Student: How does a minibinder grip a mostly helical surface where nonpolar side chains lie among charged ones? It has to cover the greasy parts without stranding the charges.

The target is a DUF3718 domain-containing protein from Pseudidiomarina: MLLLAAIGTLLPITPVSAQALSGTDELALVFCTYVRDNDSNRLRSKLRAERLRMRDIYSSVRCNDSSLIQFALRHKSYDIGRYIASSVEPEDIQASGDYEWARQHQLLDNPIGQVLRARLTQ

The starting binder has 71 residues: MRRRRGRGTVSDAELEALAEYYRLRRILRRFRDQLPPEVRARIERRIRELEANNREVIAEYRDVFEDMLNQ

Co-folded model of the target and the binder:
Amino acid sequence: MLLLAAIGTLLPITPVSAQALSGTDELALVFCTYVRDNDSNRLRSKLRAERLRMRDIYSSVRCNDSSLIQFALRHKSYDIGRYIASSVEPEDIQASGDYEWARQHQLLDNPIGQVLRARLTQ
Amino acid sequence: MRRRRGRGTVSDAELEALAEYYRLRRILRRFRDQLPPEVRARIERRIRELEANNREVIAEYRDVFEDMLNQ
Repeated sequence: MLLLAAIGTLLPITPVSAQALSGTDELALVFCTYVRDNDSNRLRSKLRAERLRMRDIYSSVRCNDSSLIQFALRHKSYDIGRYIASSVEPEDIQASGDYEWARQHQLLDNPIGQVLRARLTQ
Repeated sequence: MRRRRGRGTVSDAELEALAEYYRLRRILRRFRDQLPPEVRARIERRIRELEANNREVIAEYRDVFEDMLNQ
């Protein structure tokens, strides 16, 4: 009886730990940090190193429940936010609700808002 | 006087420390009661070391990462 309990304890820990610590979680942390820092150059370099485009990760990364564009707006990260807003598909911006979110928070009168208007009205 | 850290200046070493710090906190949050006591104690000690050695960068980026920890 006691031997079966010991064996079962070892097996469940390993598979769950591997899933909980995927590299995707660390990439999100890195991307959110670069957005908070307004560091467009390091974001571009990281995407290149990972062989990713902004469109590949935009819909899956959240920073404190914000999209990358919304997070850039909150932190006034206008260089990286303009880059992101120019790099993602308009469909992904619309699906994240970024324009309406920015409008409701009165965050459209800035360089990111200018890009959002241009991408979504034309 | 130049401050050690300004906007857009997190070092690679600081980012590695943040990543380890939040990875370990997530392990504890999710698996604390499943960890052998000795393993749990080592993780808790490492977290305290990271906090002691990285107080300013942890405080500055707390708003970036605390919600992700709670998921």

Tutor: The binder lays two helices and a loop against the site. Every structure here is predicted, and every change in binding is a model's judgment, not a measurement. Each round mutates the baseline, the best binder so far.

Student: What do I27→R and F65→M do?

Tutor: The pair underperforms in silico. Binder position 27 loses its faint touch on target L21. F65, on helix 2, rests against target L29, which methionine only grazes, and the pose shifts. Losing the ring's broad face may matter, though neither mutation is tested alone.

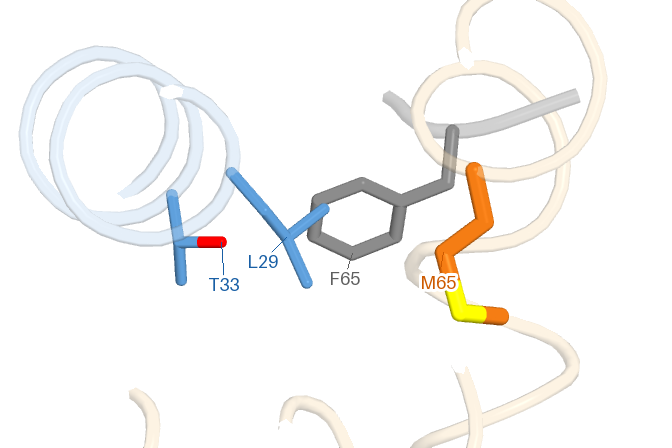
F65→M near target L29 and T33, with the old side chain gray, the new one orange and target residues blue. These views use one predicted model apiece and draw its polar contacts as dashes; a bond that most other predictions lack is treated as absent in the text.

Student: And G8→S with Y61→K?

Tutor: Computed binding drops steeply, and no reliable pose emerges. Loop residue G8 only brushes target D37, but Y61 lies against target T33, R36 and D37 and hydrogen-bonds to D37. Lysine probably suits this spot poorly, removing the ring and bringing positive charge near R36.

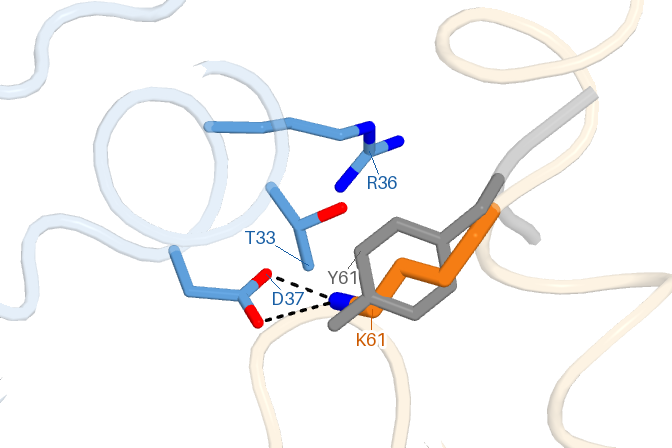
Y61→K with target T33, R36 and D37.

Student: What about L15→Q and L18→A on helix 1?

Tutor: That variant scores far below the baseline, with no convincing placement. L15 nestles against target V30, T33 and Y34, while L18 just skims target L29. A polar amide on that largely nonpolar patch is the likelier culprit.

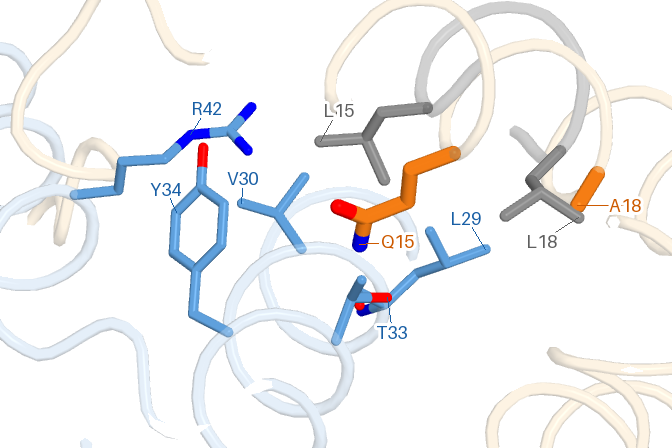
L15→Q and L18→A, laid onto the earlier pose, with target L29, V30, T33, Y34 and R42.

Student: Suppose L15→V comes with F31→W?

Tutor: It is less likely to bind, by the model. Valine keeps target V30 but loses T33 and Y34, and neither residue at binder position 31 makes steady contact. This suggests position 15 needs reach as well as greasiness.

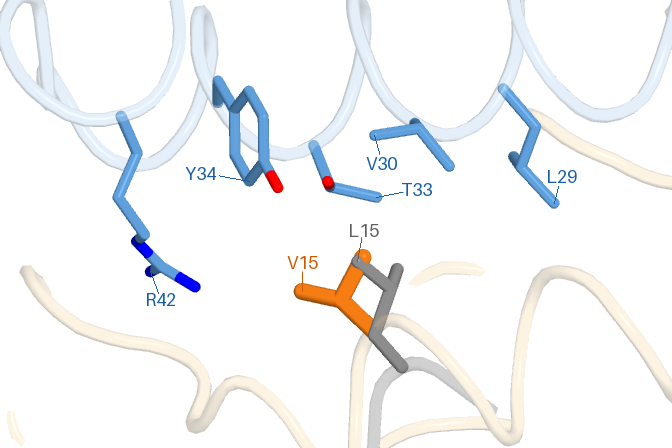
L15→V with target L29, V30, T33, Y34 and R42.

Student: How do G8→A and V64→T fare?

Tutor: Computed binding goes down. A8 has no lasting contact. V64 sits against target C32, R36 and F71; threonine gains hydrogen bonds to target R36 and N64 but loses C32, and the pose moves.

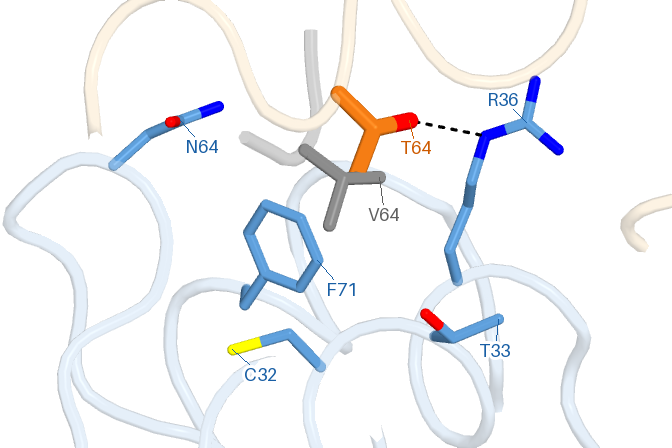
V64→T with target C32, T33, R36, N64 and F71.

Student: And G8→A alone?

Tutor: It scores level with the baseline, with alanine merely brushing target R36 and D37. That points to V64→T in the previous round: its hydrogen bonds apparently don't repay the lost nonpolar contact.

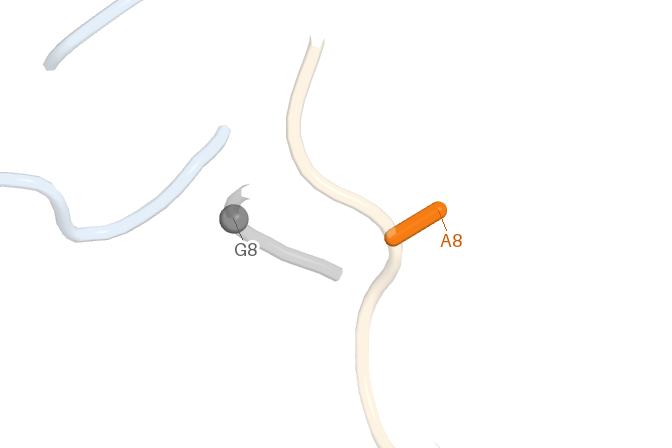
G8→A, with the old binder laid onto the new pose and no target residue close enough to draw.

Student: What follows from E60→G and Y61→H?

Tutor: Together they underperform in silico. Glycine keeps E60's backbone hydrogen bond to target R36 but not its salt bridge. Histidine still bonds to target D37, yet the smaller ring no longer covers T33 and R36. Either loss could contribute.

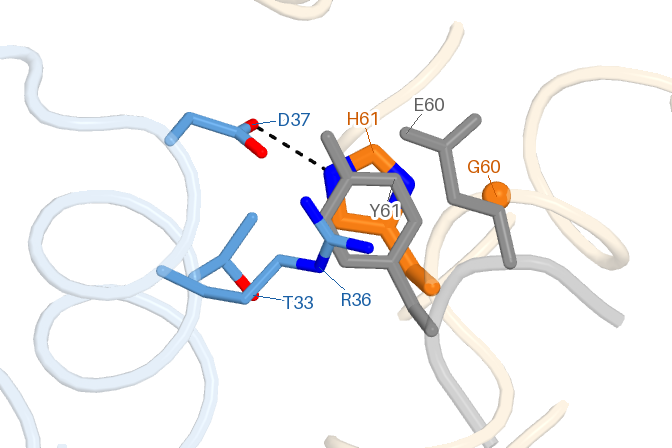
E60→G and Y61→H with target T33, R36 and D37.

Student: Where do L15→A and A19→E lead?

Tutor: Far below the baseline in silico, without a dependable pose. Alanine should leave target V30, T33 and Y34 exposed. A19 grazes target L29, and glutamate there might be repelled by nearby target E26.

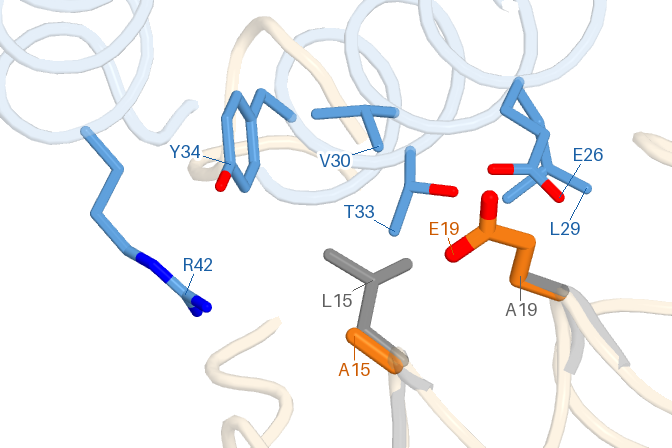
L15→A and A19→E, laid onto the earlier pose, with target E26, L29, V30, T33, Y34 and R42.

Student: What does E60→Q do?

Tutor: Computed binding holds steady. The salt bridge to target R36 disappears while the backbone bond stays. The charge seems dispensable, which casts suspicion on Y61→H earlier, although glycine could also have loosened the helix.

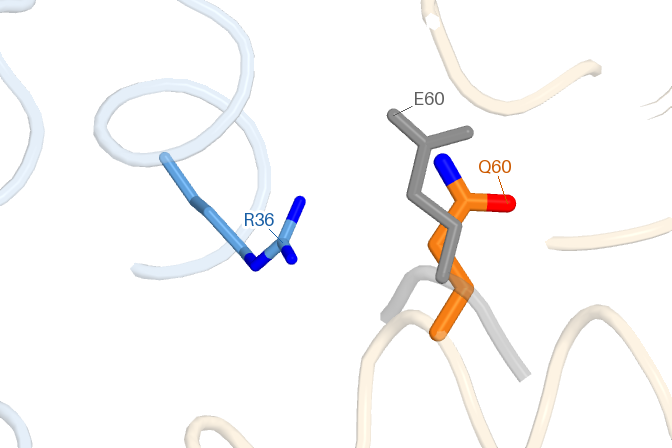
E60→Q with target R36.

Student: And R23→H?

Tutor: It scores about the same. On helix 1, arginine's salt bridge to target E26 gives way to simple packing against it. Perhaps water competes well enough that this charge pair adds little.

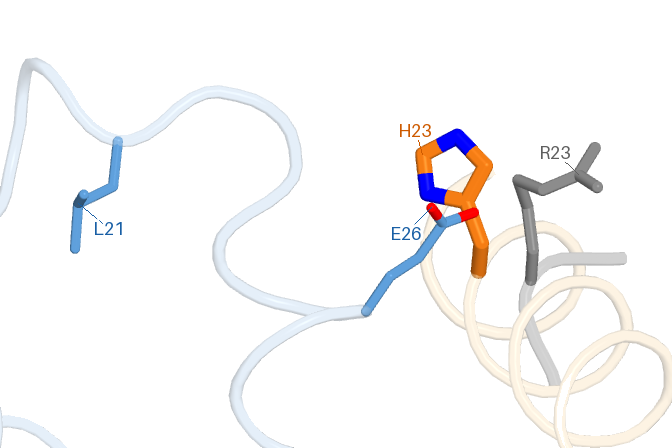
R23→H with target L21 and E26.

Student: How about A19→L with R55→G?

Tutor: This outperforms the baseline by a wide margin in silico, and both mutations carry forward. Where alanine hardly reached target L29, leucine presses against L29 and E26. Binder position 55 has no steady contact before or after, so the added nonpolar cover is the likely cause, though it isn't isolated.

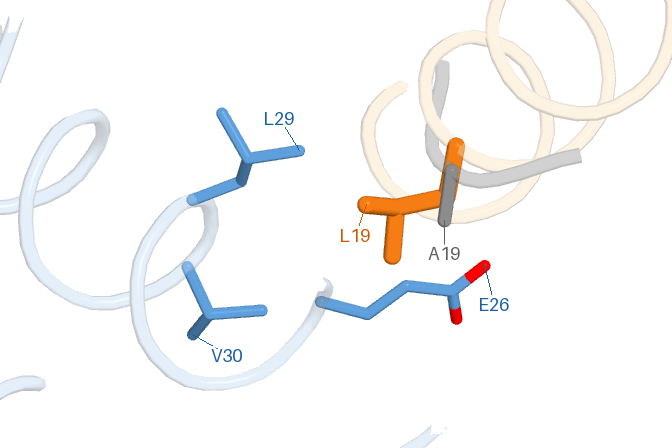
A19→L with target E26, L29 and V30.

Student: What about T9→S and E16→K?

Tutor: Computed binding barely moves, so the baseline stays. The pose shifts, and loop position 9 trades packing on target D37 for a hydrogen bond to target D39, possibly an even exchange. Binder position 16 stays clear of the interface.

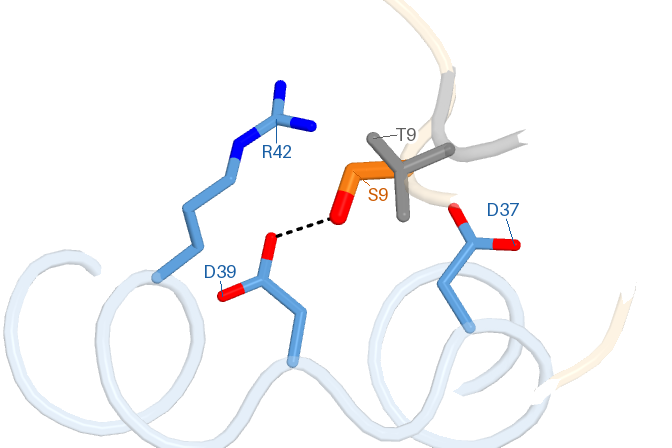
T9→S with target D37, D39 and R42.

Student: And M68→F, near the end of helix 2?

Tutor: It is more likely to bind, by the model, and becomes the baseline. Methionine contacts target L29; phenylalanine keeps that and also reaches target D25. The wider, stiffer side chain plausibly buries more surface.

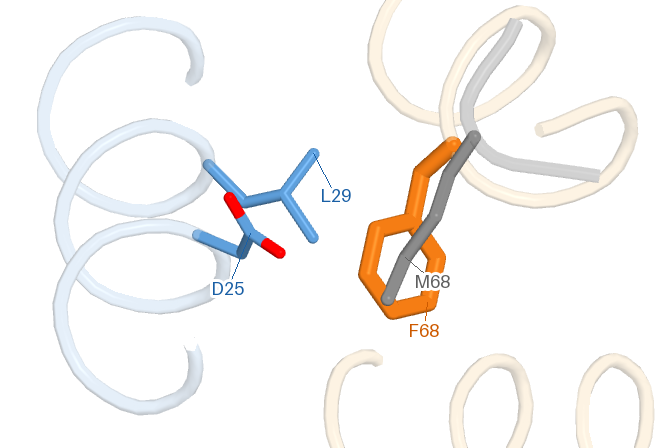
M68→F with target D25 and L29.

Student: What happens with V10→L?

Tutor: Computed binding falls. Both residues touch target T33 and make backbone hydrogen bonds to target D37 and R42. Binder D67 loses its backbone bond to target N64, but the local contacts don't explain the drop.

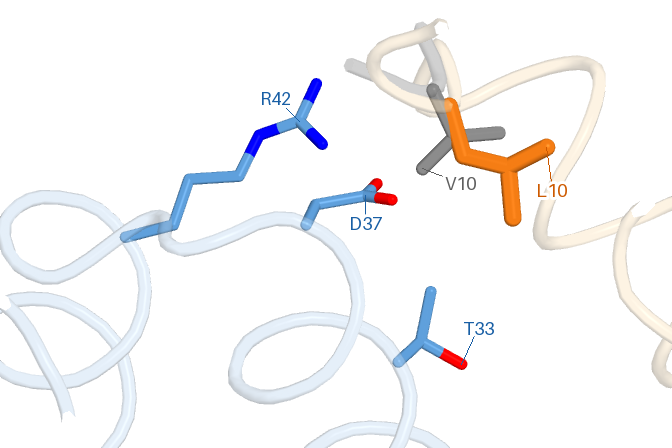
V10→L with target T33, D37 and R42.

Student: And E60→S?

Tutor: It ties with the baseline in silico. Serine gives up the packing and salt bridge with target R36 and keeps the backbone bond, again suggesting that this side chain matters little.

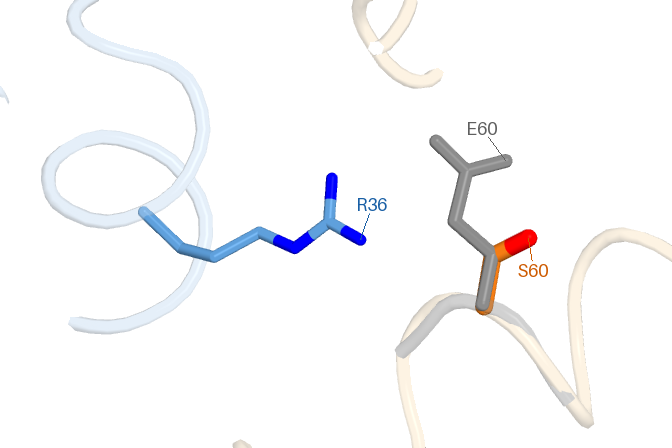
E60→S with target R36.

Student: What if T9→P accompanies V10→L?

Tutor: The pair scores far below the baseline. Both positions keep their contacts, but the pose shifts, and helix 2 loses packing on target R36 and backbone bonds to target N64. The drop exceeds that of V10→L alone, so proline may constrain the loop unfavorably.

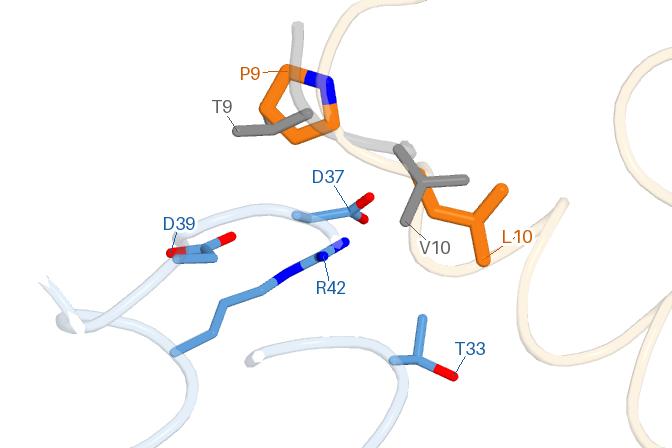
T9→P and V10→L with target T33, D37, D39 and R42.

Student: How do D63→E and D67→P fare?

Tutor: Computed binding goes up, and both are kept. D63 hydrogen-bonds to target N64 and H75. The longer glutamate bonds to both too, while also lying against target F71 and forming a salt bridge with target R74. Proline stays against N64 but loses D67's backbone bond. Glutamate's reach is a plausible explanation, though the two can't be separated.

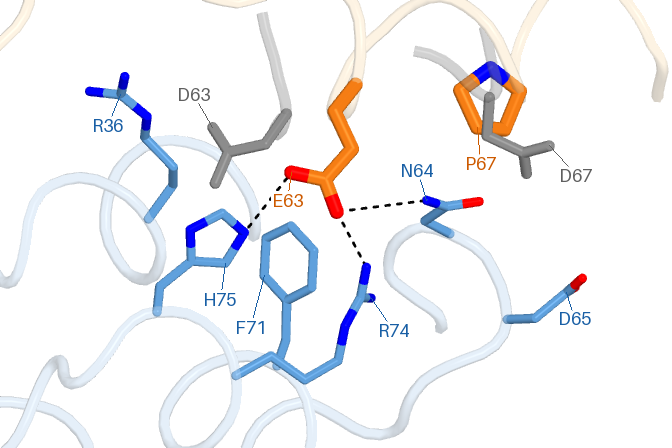
D63→E and D67→P with target R36, N64, D65, F71, R74 and H75.

Student: Which design comes out best?

Tutor: The one carrying A19→L, R55→G, D63→E, D67→P and M68→F. Its interface is confidently predicted, and it far outperforms the start in silico.

Its sequence is: MRRRRGRGTVSDAELEALLEYYRLRRILRRFRDQLPPEVRARIERRIRELEANNGEVIAEYREVFEPFLNQ

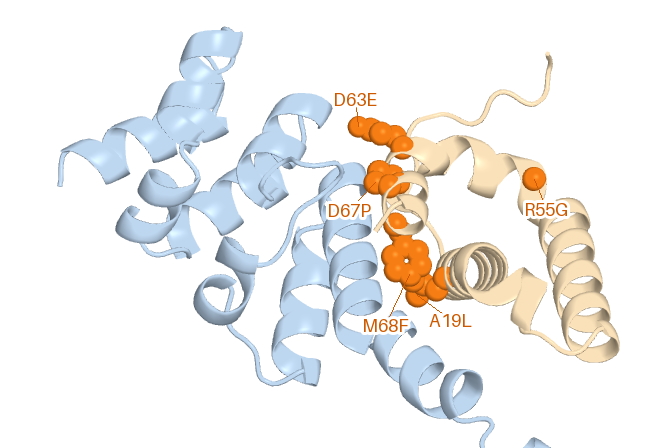
The final complex, with the target pale blue, the binder pale orange and the changed side chains as orange spheres.

Student: So what does this target want from a binder?

Tutor: The predictions favor generous nonpolar cover: binder L15 on target V30, T33 and Y34, and binder L19, F65 and F68 around target L29. They favor tyrosine at binder position 61, spanning target T33, R36 and D37, and valine at 64 against target C32 and F71. Glutamate at 63 appears to suit target R74 and H75, whereas the salt bridges from binder positions 23 and 60 each look optional. Only positions 10 and 68 give a clear effect from a lone mutation, so the rest is more tentative.

The predictions argue against shorter or polar side chains at binder position 15, lysine or histidine at 61 and threonine at 64. In the binder's loop, they favor keeping V10 over leucine and avoiding proline beside it.